The target is the Hypervirulence associated protein TUDOR domain-containing protein from Alphaproteobacteria, or possibly one domain of it: MTTPYETGTRVEWDWGRGTAQGFITETFTQPVARTLKGAHVKRNASDDNPAYLIRHDSGSDVLKSHSELREA

The starting binder is an antibody Fv: VH: EVTLKESGPALVKPTQTLTLTCTFSGFSLSTSVMSAGWIRQPPGKALEWLANIYFTDYKAYNPSLKNRLTISKDTSKNQVVLTMTNMDPVDTATYYCARIHNNILDVWGQGTMVTVSS VL: DIQMTQSPSSLSASVGDRVTITCLASEDIWTGLAWYQQKPGKAPKLLIYAASKLQSGVPSRFSGSGSGTDYTLTISSLQPEDFATYYCQQFLDEAWTFGGGTKVEIK

The predicted pose of the binder on its target:
């Protein structure tokens, strides 16, 4: 059973050899795609593995699955 | 309850620019968190997606119409605006706006009929 | 663009019949598919999202199924109020596309 993060939750994910952080801005429980920084990004979101649009600390947006994230 | 209402001209001449406005009303509405799309339907024909604007101001357009479409929002007026240039009789259709939530169109306006005729 | 091919384009059925409408995507859409109902002179209404999830307030006689490229809307026992045109729509890709519609007429 997966409980989605709420909007505004601070999360972190692996990035290169380190980590990145940001805030949840939108939650998806069904498939979603966006063009972000010129890259077409898709996530197969579901109730068991939601996806999120996240505002990175740098100001850019990223799209990540629940399984790629942890609460920071 | 969120409701949407389309407004704009009923008649447009060929080559003119169409401007349509979608006004959001509702008890818990904030346009800073509202996302919307525009869809049209020629008489007796299928639905055709035109454009989306998300609350982050991210935009997506139907690739076949991208050069003719501009979508924007005016948060002070609870409005989303679609502009379509160089109108032609084949663009005669009912134009709908609809709310995007969880990547789907869950609330639709009543639609507004736009006729393009000389 | 992901093309959606919907069949049949129209059908006639009796009250109580089981009705099945199909939608084929030109590529895998990961269950990123919605079904809409549109009655004459009215705006579309969302019925099903994520291929199989029933929207709040939609009668349980409506169901959706499918995966990959093949999707189906089923009405288990057709009612008089189900006279309408039904559309599928993919939302996996950011360039959204609708099927051509299926007109359901009650005999």
């Amino acid at each position: 059973m997966t409980t989605p993060y709420e909007t505004g939750t601070r999360v972190e994910w692996d990035w290169g050899r380190g980590t990145a952080q940001g805030f949840i801005t939108e939650t998806f429980t069904q498939p979603v795609a966006r063009t972000l920084k010129g890259a077409h990004v898709k996530r197969n979101a579901s109730d068991d593995n939601p996806a999120y649009l996240i505002r990175h600390d740098s100001g850019s947006d990223v799209l990540k699955s629940h399984s790629e994230l942890r609460e920071a | 309850e969120v409701t949407l209402k389309e407004s704009g001209p009923a008649l447009v001449k060929p080559t003119q620019t169409l401007t349509l406005t979608c006004t959001f009303s509702g008890f818990s509405l904030s346009t800073s968190v509202m996302s919307a799309g525009w869809i049209r339907q020629p008489p007796g024909k299928a639905l055709e997606w035109l454009a989306n604007i998300y609350f982050t101001d991210y935009k997506a357009y139907n690739p076949s119409l991208k050069n003719r479409l501009t979508i924007s929002k005016d948060t002070s007026k609870n409005q989303v605006v679609l502009t379509m240039t160089n109108m032609d009789p084949v663009d005669t259709a009912t134009y709908y706006c609809a709310r995007i939530h969880n990547n789907i169109l869950d609330v639709w306006g009543q639609g507004t009929m736009v006729t393009v005729s000389s | 663009d992901i093309q959606m091919t919907q069949s049949p384009s129209s059908l006639s059925a009796s009250v109580g019949d089981r009705v099945t409408i199909t939608c084929l995507a030109s590529e895998d859409i990961w269950t990123g598919l919605a079904w809409y109902q549109q009655k004459p002179g009215k705006a579309p209404k969302l019925l099903i999202y994520a291929a199989s999830k029933l929207q709040s307030g939609v009668p349980s006689r409506f169901s959706g199924s499918g995966s990959g490229t093949d999707y189906t809307l089923t009405i288990s026992s057709l009612q008089p109020e189900d006279f309408a045109t039904y559309y599928c729509q993919q939302f996996l890709d950011e360039a959204w596309t609708f099927g051509g519609g299926t007109k359901v007429e009650i005999k």

The site centers on target residues Thr25 to Leu36, two strands joined by the loop Thr29, Gln30 and Pro31. It also takes in His40, Lys42 to Asn44, Asp47, Leu53, Arg55 and Asp61. Binder residues are marked HC (heavy chain) or LC (light chain), and target residues are unmarked. Numbering is sequential along each chain and follows no antibody scheme. All structures and binding outcomes here are computed predictions, not measurements. Each mutant is made from, and compared with, the best design so far, called the incumbent.

Q: What does HC Y58E, in CDR-H2, do to the starting design?

A: The mutant is far superior by the score and becomes the incumbent. The tyrosine lies against Arg34 and Thr35 and hydrogen-bonds to the Thr35 backbone. Glutamate keeps both Thr35 contacts, and its negative charge plausibly suits the neighboring Arg34. Elsewhere, HC Asn103 gains a hydrogen bond to Arg34, while LC Asp93 loses one to His40.

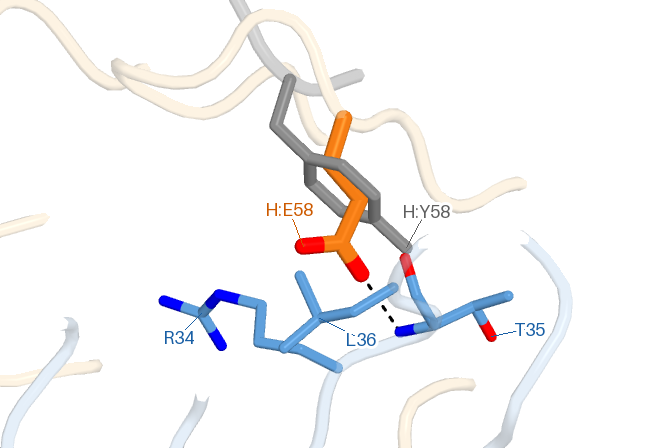
HC Y58E is shown with the old side chain in gray, the new one in orange, and target Arg34, Thr35 and Leu36 in blue. Only one of the repeated predictions is pictured each time, with dashes for its possible hydrogen bonds; the text counts only contacts that most of the models share.

Q: How does HC F55P fare in the same loop?

A: The calculation disfavors it. Phenylalanine grazes Thr25 and Glu26, whereas proline brushes only Glu26. So faint a contact explains little, and proline's constraint on the backbone may matter more.

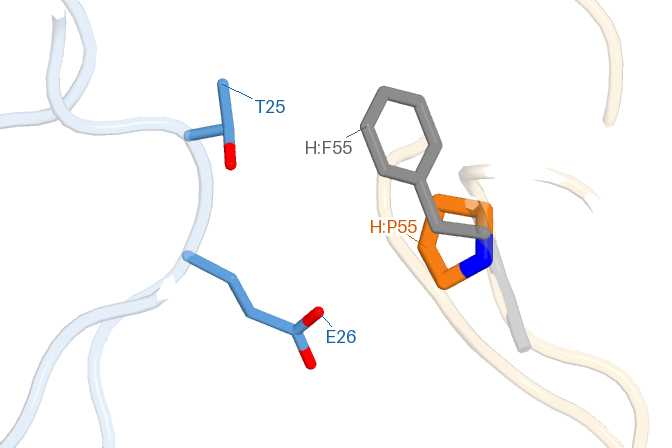
HC F55P is shown beside target Thr25 and Glu26.

Q: What about HC I104F in CDR-H3, together with the framework mutation LC Y49A?

A: The pair is inferior by the score. HC Phe104 rests more fully on Gln30 than isoleucine does, and LC position 49 skims Gln30 with either side chain. HC Val33 and LC Ala50 also gain packing, so the contacts do not explain the decline.

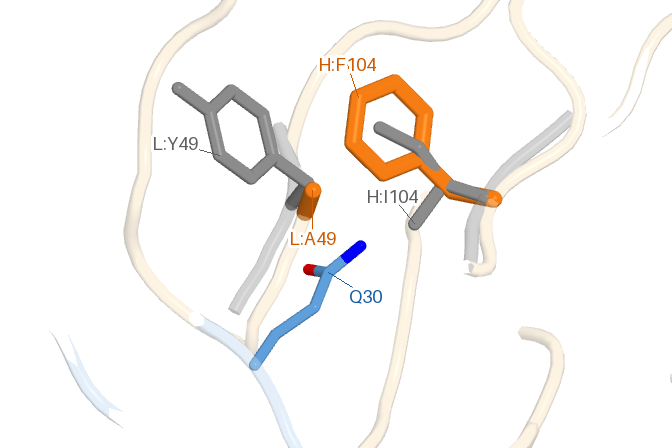
HC I104F and LC Y49A are shown around target Gln30.

Q: What follows from HC S35N in CDR-H1?

A: It is favored by the calculation and joins HC Y58E in the incumbent. Serine has no stable contact with the target, but the longer asparagine reaches Glu26 with a hydrogen bond, as suits an amide facing a carboxylate. HC Val33 also settles against Glu26, HC Phe55 meets Leu53, and LC Lys53 hydrogen-bonds to the Thr29 backbone.

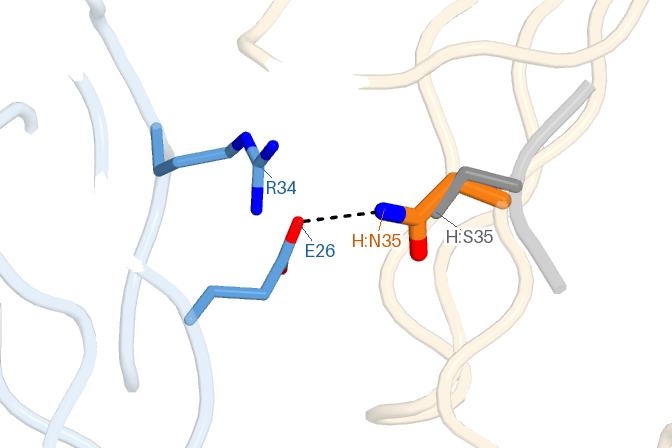
HC S35N is shown with target Glu26 and Arg34.

Q: Suppose HC D106Q in CDR-H3 comes with LC F91S in CDR-L3?

A: This mutant is superior by the score, and both mutations are carried forward. HC position 106 makes no lasting target contact in either form. LC Ser91 trades the ring's packing on Gln30 for a light touch on Gln30 and Pro31. LC Tyr49 also loses its Gln30 packing, while the HC Asn103 backbone gains a hydrogen bond there. Less bulk may let Gln30 settle, but neither mutation can be credited alone.

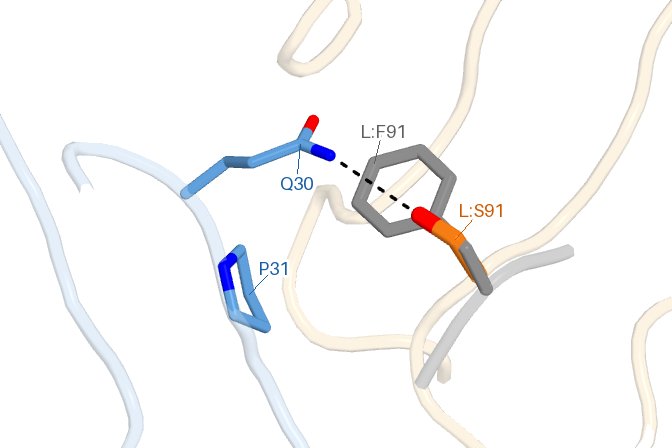
LC F91S is shown with target Gln30 and Pro31.

Q: What does HC T56R do in CDR-H2?

A: It is disfavored by the calculation. Threonine sits against Asp61. Arginine forms a salt bridge with that aspartate, but also presses against the like-charged Arg55, and HC Phe55 loses its packing on Thr25, Glu26 and Leu53. These costs seem to outweigh the new ion pair.

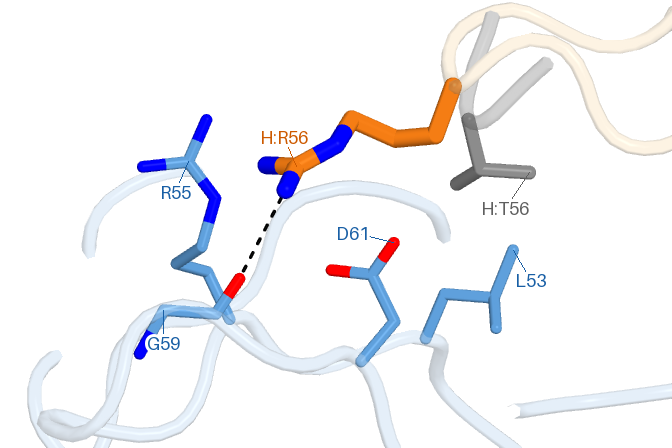
HC T56R is shown among target Leu53, Arg55 and Asp61.

Q: How do HC N102S and HC I104L fare together in CDR-H3?

A: They are far inferior by the score. HC Asn102 hydrogen-bonds to the side chain and backbone of Thr29, and through its own backbone to Gln30. Serine exchanges this network for a bond to the Thr27 backbone, and packing on Glu26 and Lys42 is lost elsewhere. Leucine preserves isoleucine's contact with Gln30, so suspicion falls on the serine, though it is not tested alone.

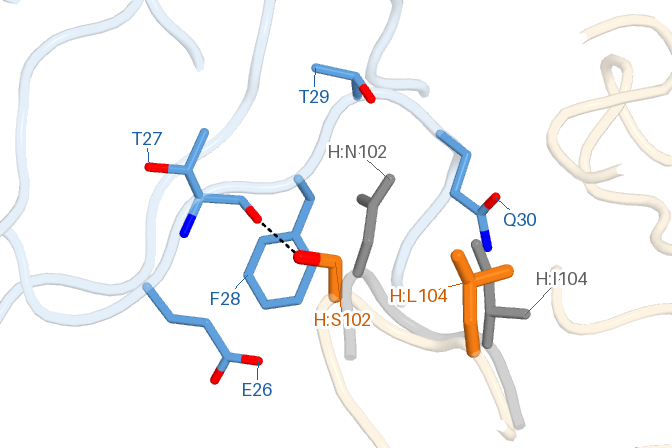
HC N102S and HC I104L are shown along target Glu26 to Gln30.

Q: And if HC N102D is paired with LC S91N?

A: The calculation strongly disfavors the pair. Aspartate keeps the hydrogen bonds of HC Asn102 and adds packing on Phe28 and Thr29, while LC Asn91 gains a bond to Gln30. However, HC Asn103 loses its backbone bond to Gln30, LC Lys53 its bond to Thr29, and HC Thr56 its contact with Asp61. Burying an unpaired charge could be costly, but the two effects cannot be separated.

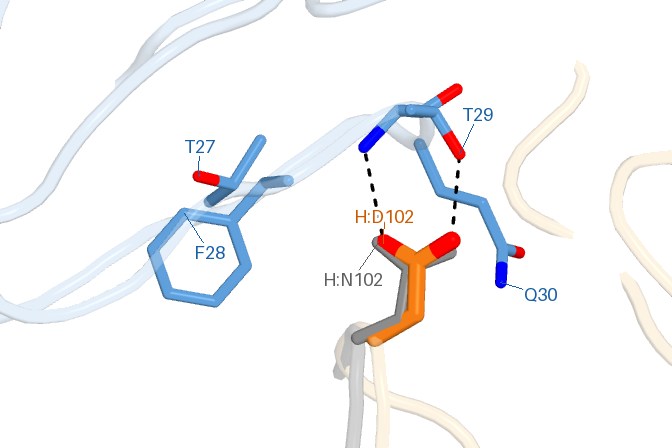
HC N102D is shown along target Thr27 to Gln30.

Q: What happens in CDR-L2 with LC A50M and LC K53Y?

A: By the score, this mutant is far inferior. In the incumbent, the LC Ala50 backbone hydrogen-bonds to Gln30, and LC Lys53 bonds to the Thr29 backbone and forms a salt bridge with Asp47. The mutant cannot be placed reliably on the target, so crowding and the lost positive charge are only possible explanations.

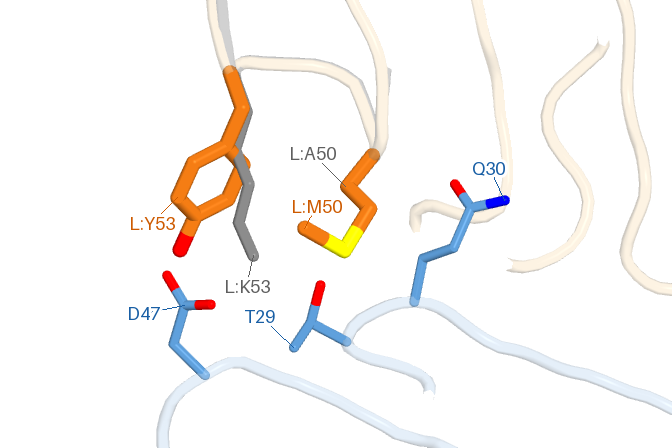
LC A50M and LC K53Y are laid onto the earlier design's pose, beside target Thr29, Gln30 and Asp47.

Q: What does HC N102Y do on its own?

A: It is strongly disfavored by the calculation. No dependable binding arrangement emerges, so the new contacts are unknown. A large ring presumably cannot reproduce the compact amide's hydrogen bonds to Thr29. With the serine and aspartate mutants, this suggests that both size and neutrality matter here.

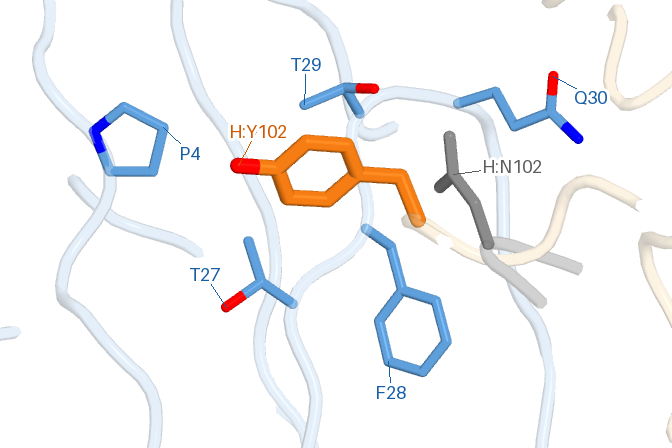
HC N102Y is shown with target Pro4 and Thr27 to Gln30.

Q: How about HC F55M with HC N103W, spanning CDR-H2 and CDR-H3?

A: The combination is far inferior by the score. In the incumbent, HC Phe55 covers Thr25, Glu26 and Leu53. HC Asn103 nestles against Phe28 and Val32 while hydrogen-bonding with Gln30, Arg34 and the Pro31 backbone. Tryptophan may be too large for that niche, but the mutant's placement is uncertain and either mutation could contribute.

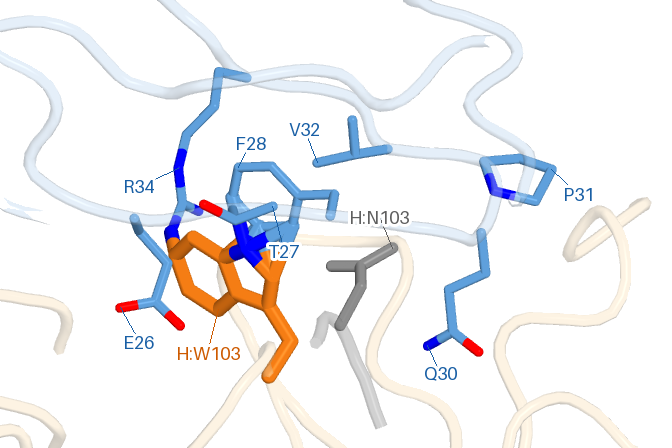
HC N103W is shown among target Phe28, Gln30, Pro31, Val32 and Arg34.

Q: What if HC E58Y and LC S91F restore two starting residues?

A: The calculation strongly disfavors this reversion. In the current incumbent, HC Glu58 forms a salt bridge with Arg34 besides holding Thr35, whereas tyrosine merely leans on Arg34. LC Phe91 regains packing on Gln30, but HC contacts with Glu26, Leu53 and Asp61 fall away. The result agrees with the earlier gain from glutamate.

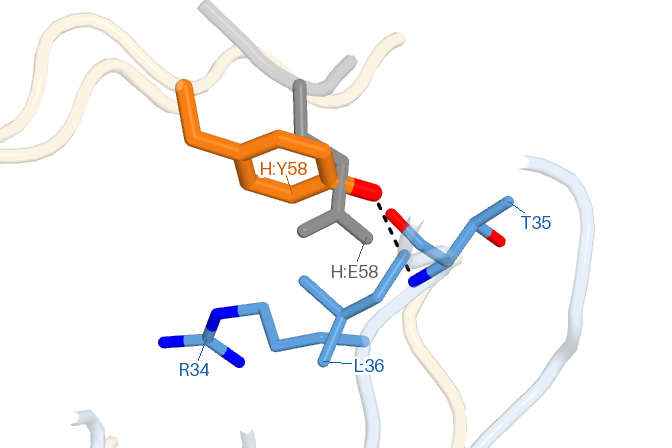
HC E58Y is shown with target Arg34, Thr35 and Leu36.

Q: What comes of HC Y54K in CDR-H2?

A: It proves far inferior by the score. Tyrosine lies against Arg34. Lysine finds a salt bridge with Glu26 but brings positive charge close to that arginine. HC Val33 and HC Phe55 trade their Glu26 contacts for Thr7, suggesting that repulsion and loss of the ring shift the interface.

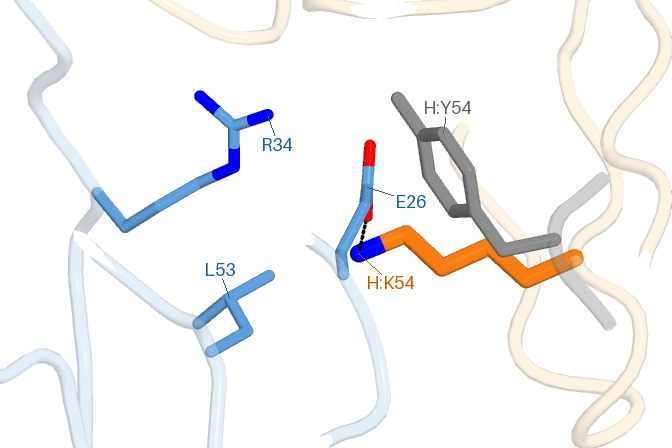
HC Y54K is shown with target Glu26, Arg34 and Leu53, with the old binder laid onto the new pose.

Q: How does LC S91R fare alone?

A: It is inferior by the score. Arginine hydrogen-bonds to Gln30, which serine only brushes, but LC Glu94 loses its bond to His40. A small residue may suit this spot better than one that reaches for Gln30, a reading consistent with the phenylalanine and asparagine mutants.

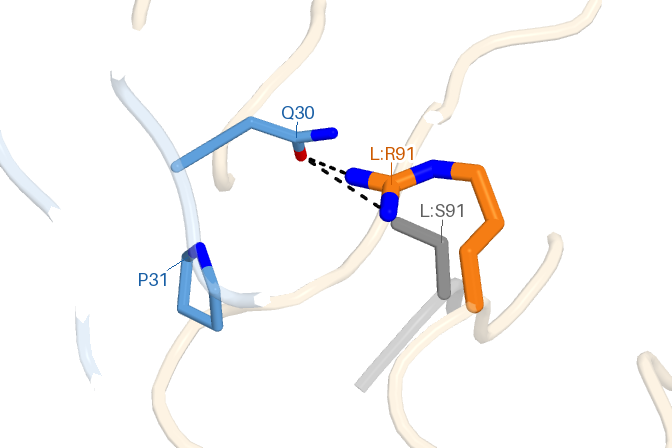
LC S91R is shown beside target Gln30 and Pro31.

Q: What about HC V33R in CDR-H1, combined with LC S91F?

A: This mutant is strongly disfavored by the calculation. Valine rests on Glu26, whereas arginine lies against Thr25, and LC Phe91 again meets Gln30. Meanwhile HC Glu58 loses its packing on Arg34 and Thr35 and its bond to the Thr35 backbone. That disruption may explain the drop, whichever mutation causes it.

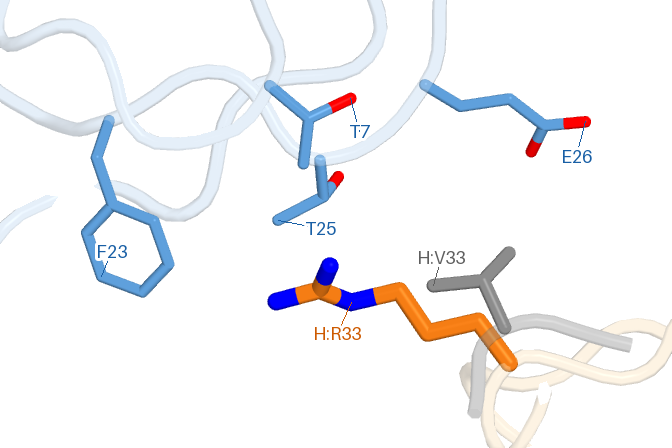
HC V33R is shown with target Thr7, Phe23, Thr25 and Glu26.

Q: Where does HC Y54F lead when joined by LC L92R in CDR-L3?

A: It leads to a mutant that is inferior by the score. Phenylalanine retains the ring contact with Arg34. LC Leu92 lightly touches Pro31, Val32 and Ala33, while arginine sits near the positive Lys42. Repulsion is a plausible cause despite a new salt bridge from LC Asp93 to Lys42, though the missing tyrosine hydroxyl could also matter.

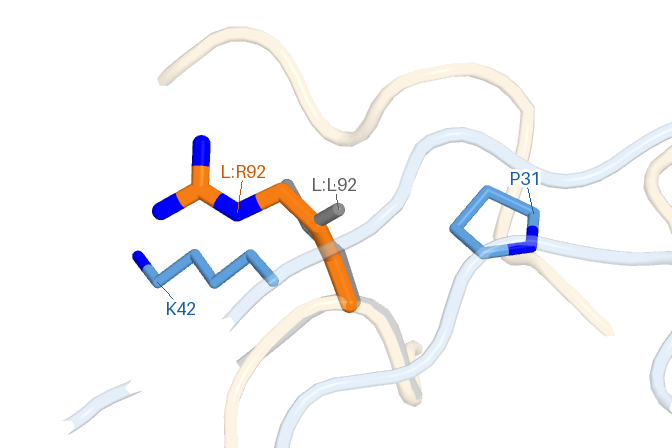
LC L92R is shown with target Pro31 and Lys42.

Q: What do HC E58M and HC I104V do together?

A: The calculation strongly disfavors them. Methionine still touches Arg34 but gives up glutamate's salt bridge and Thr35 contacts. Valine, shorter than isoleucine, scarcely reaches Gln30. The backbones of HC Asn103 and LC Ala50 lose their bonds to Gln30, although HC Asn103 now rests against it. Both mutations may share the cost.

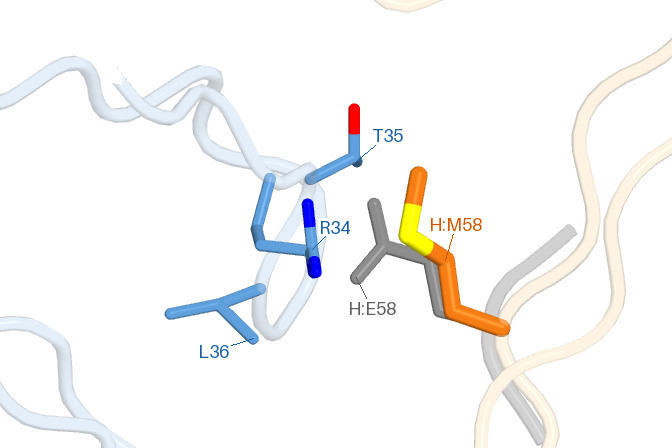
HC E58M is shown with target Arg34, Thr35 and Leu36.

The best design overall carries HC S35N, HC Y58E, HC D106Q and LC F91S. It is far superior to the start by the score, and its interface is predicted with confidence.

Its sequence is: VH: EVTLKESGPALVKPTQTLTLTCTFSGFSLSTSVMNAGWIRQPPGKALEWLANIYFTDEKAYNPSLKNRLTISKDTSKNQVVLTMTNMDPVDTATYYCARIHNNILQVWGQGTMVTVSS VL: DIQMTQSPSSLSASVGDRVTITCLASEDIWTGLAWYQQKPGKAPKLLIYAASKLQSGVPSRFSGSGSGTDYTLTISSLQPEDFATYYCQQSLDEAWTFGGGTKVEIK

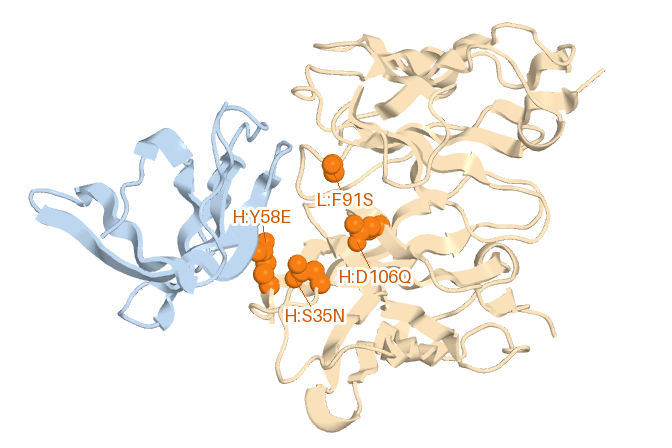
The final complex is shown with the target in pale blue, the binder in pale orange, and the side chains that differ from the start as orange spheres.

The predictions favor a binder that holds both the Thr29 to Pro31 loop and the strands flanking it. At the loop, they favor neutral amides at HC 102 and 103 and isoleucine at HC 104, supported by LC Ala50, the positive LC Lys53 and probably a small residue at LC 91. Around Arg34 and Thr35, they favor glutamate at HC 58, the largest isolated gain, and an aromatic ring at HC 54. Around Glu26, they favor asparagine at HC 35, with HC Val33 and HC Phe55 supplying packing. LC Trp30 and LC Glu94 also make broad contacts, but no mutant tests them.

The predictions argue against new positive charges near Arg34, Lys42 or Arg55, proline at HC 55, and large rings in place of the CDR-H3 asparagines. They also caution against gaining one hydrogen bond or salt bridge at the expense of the contacts around it.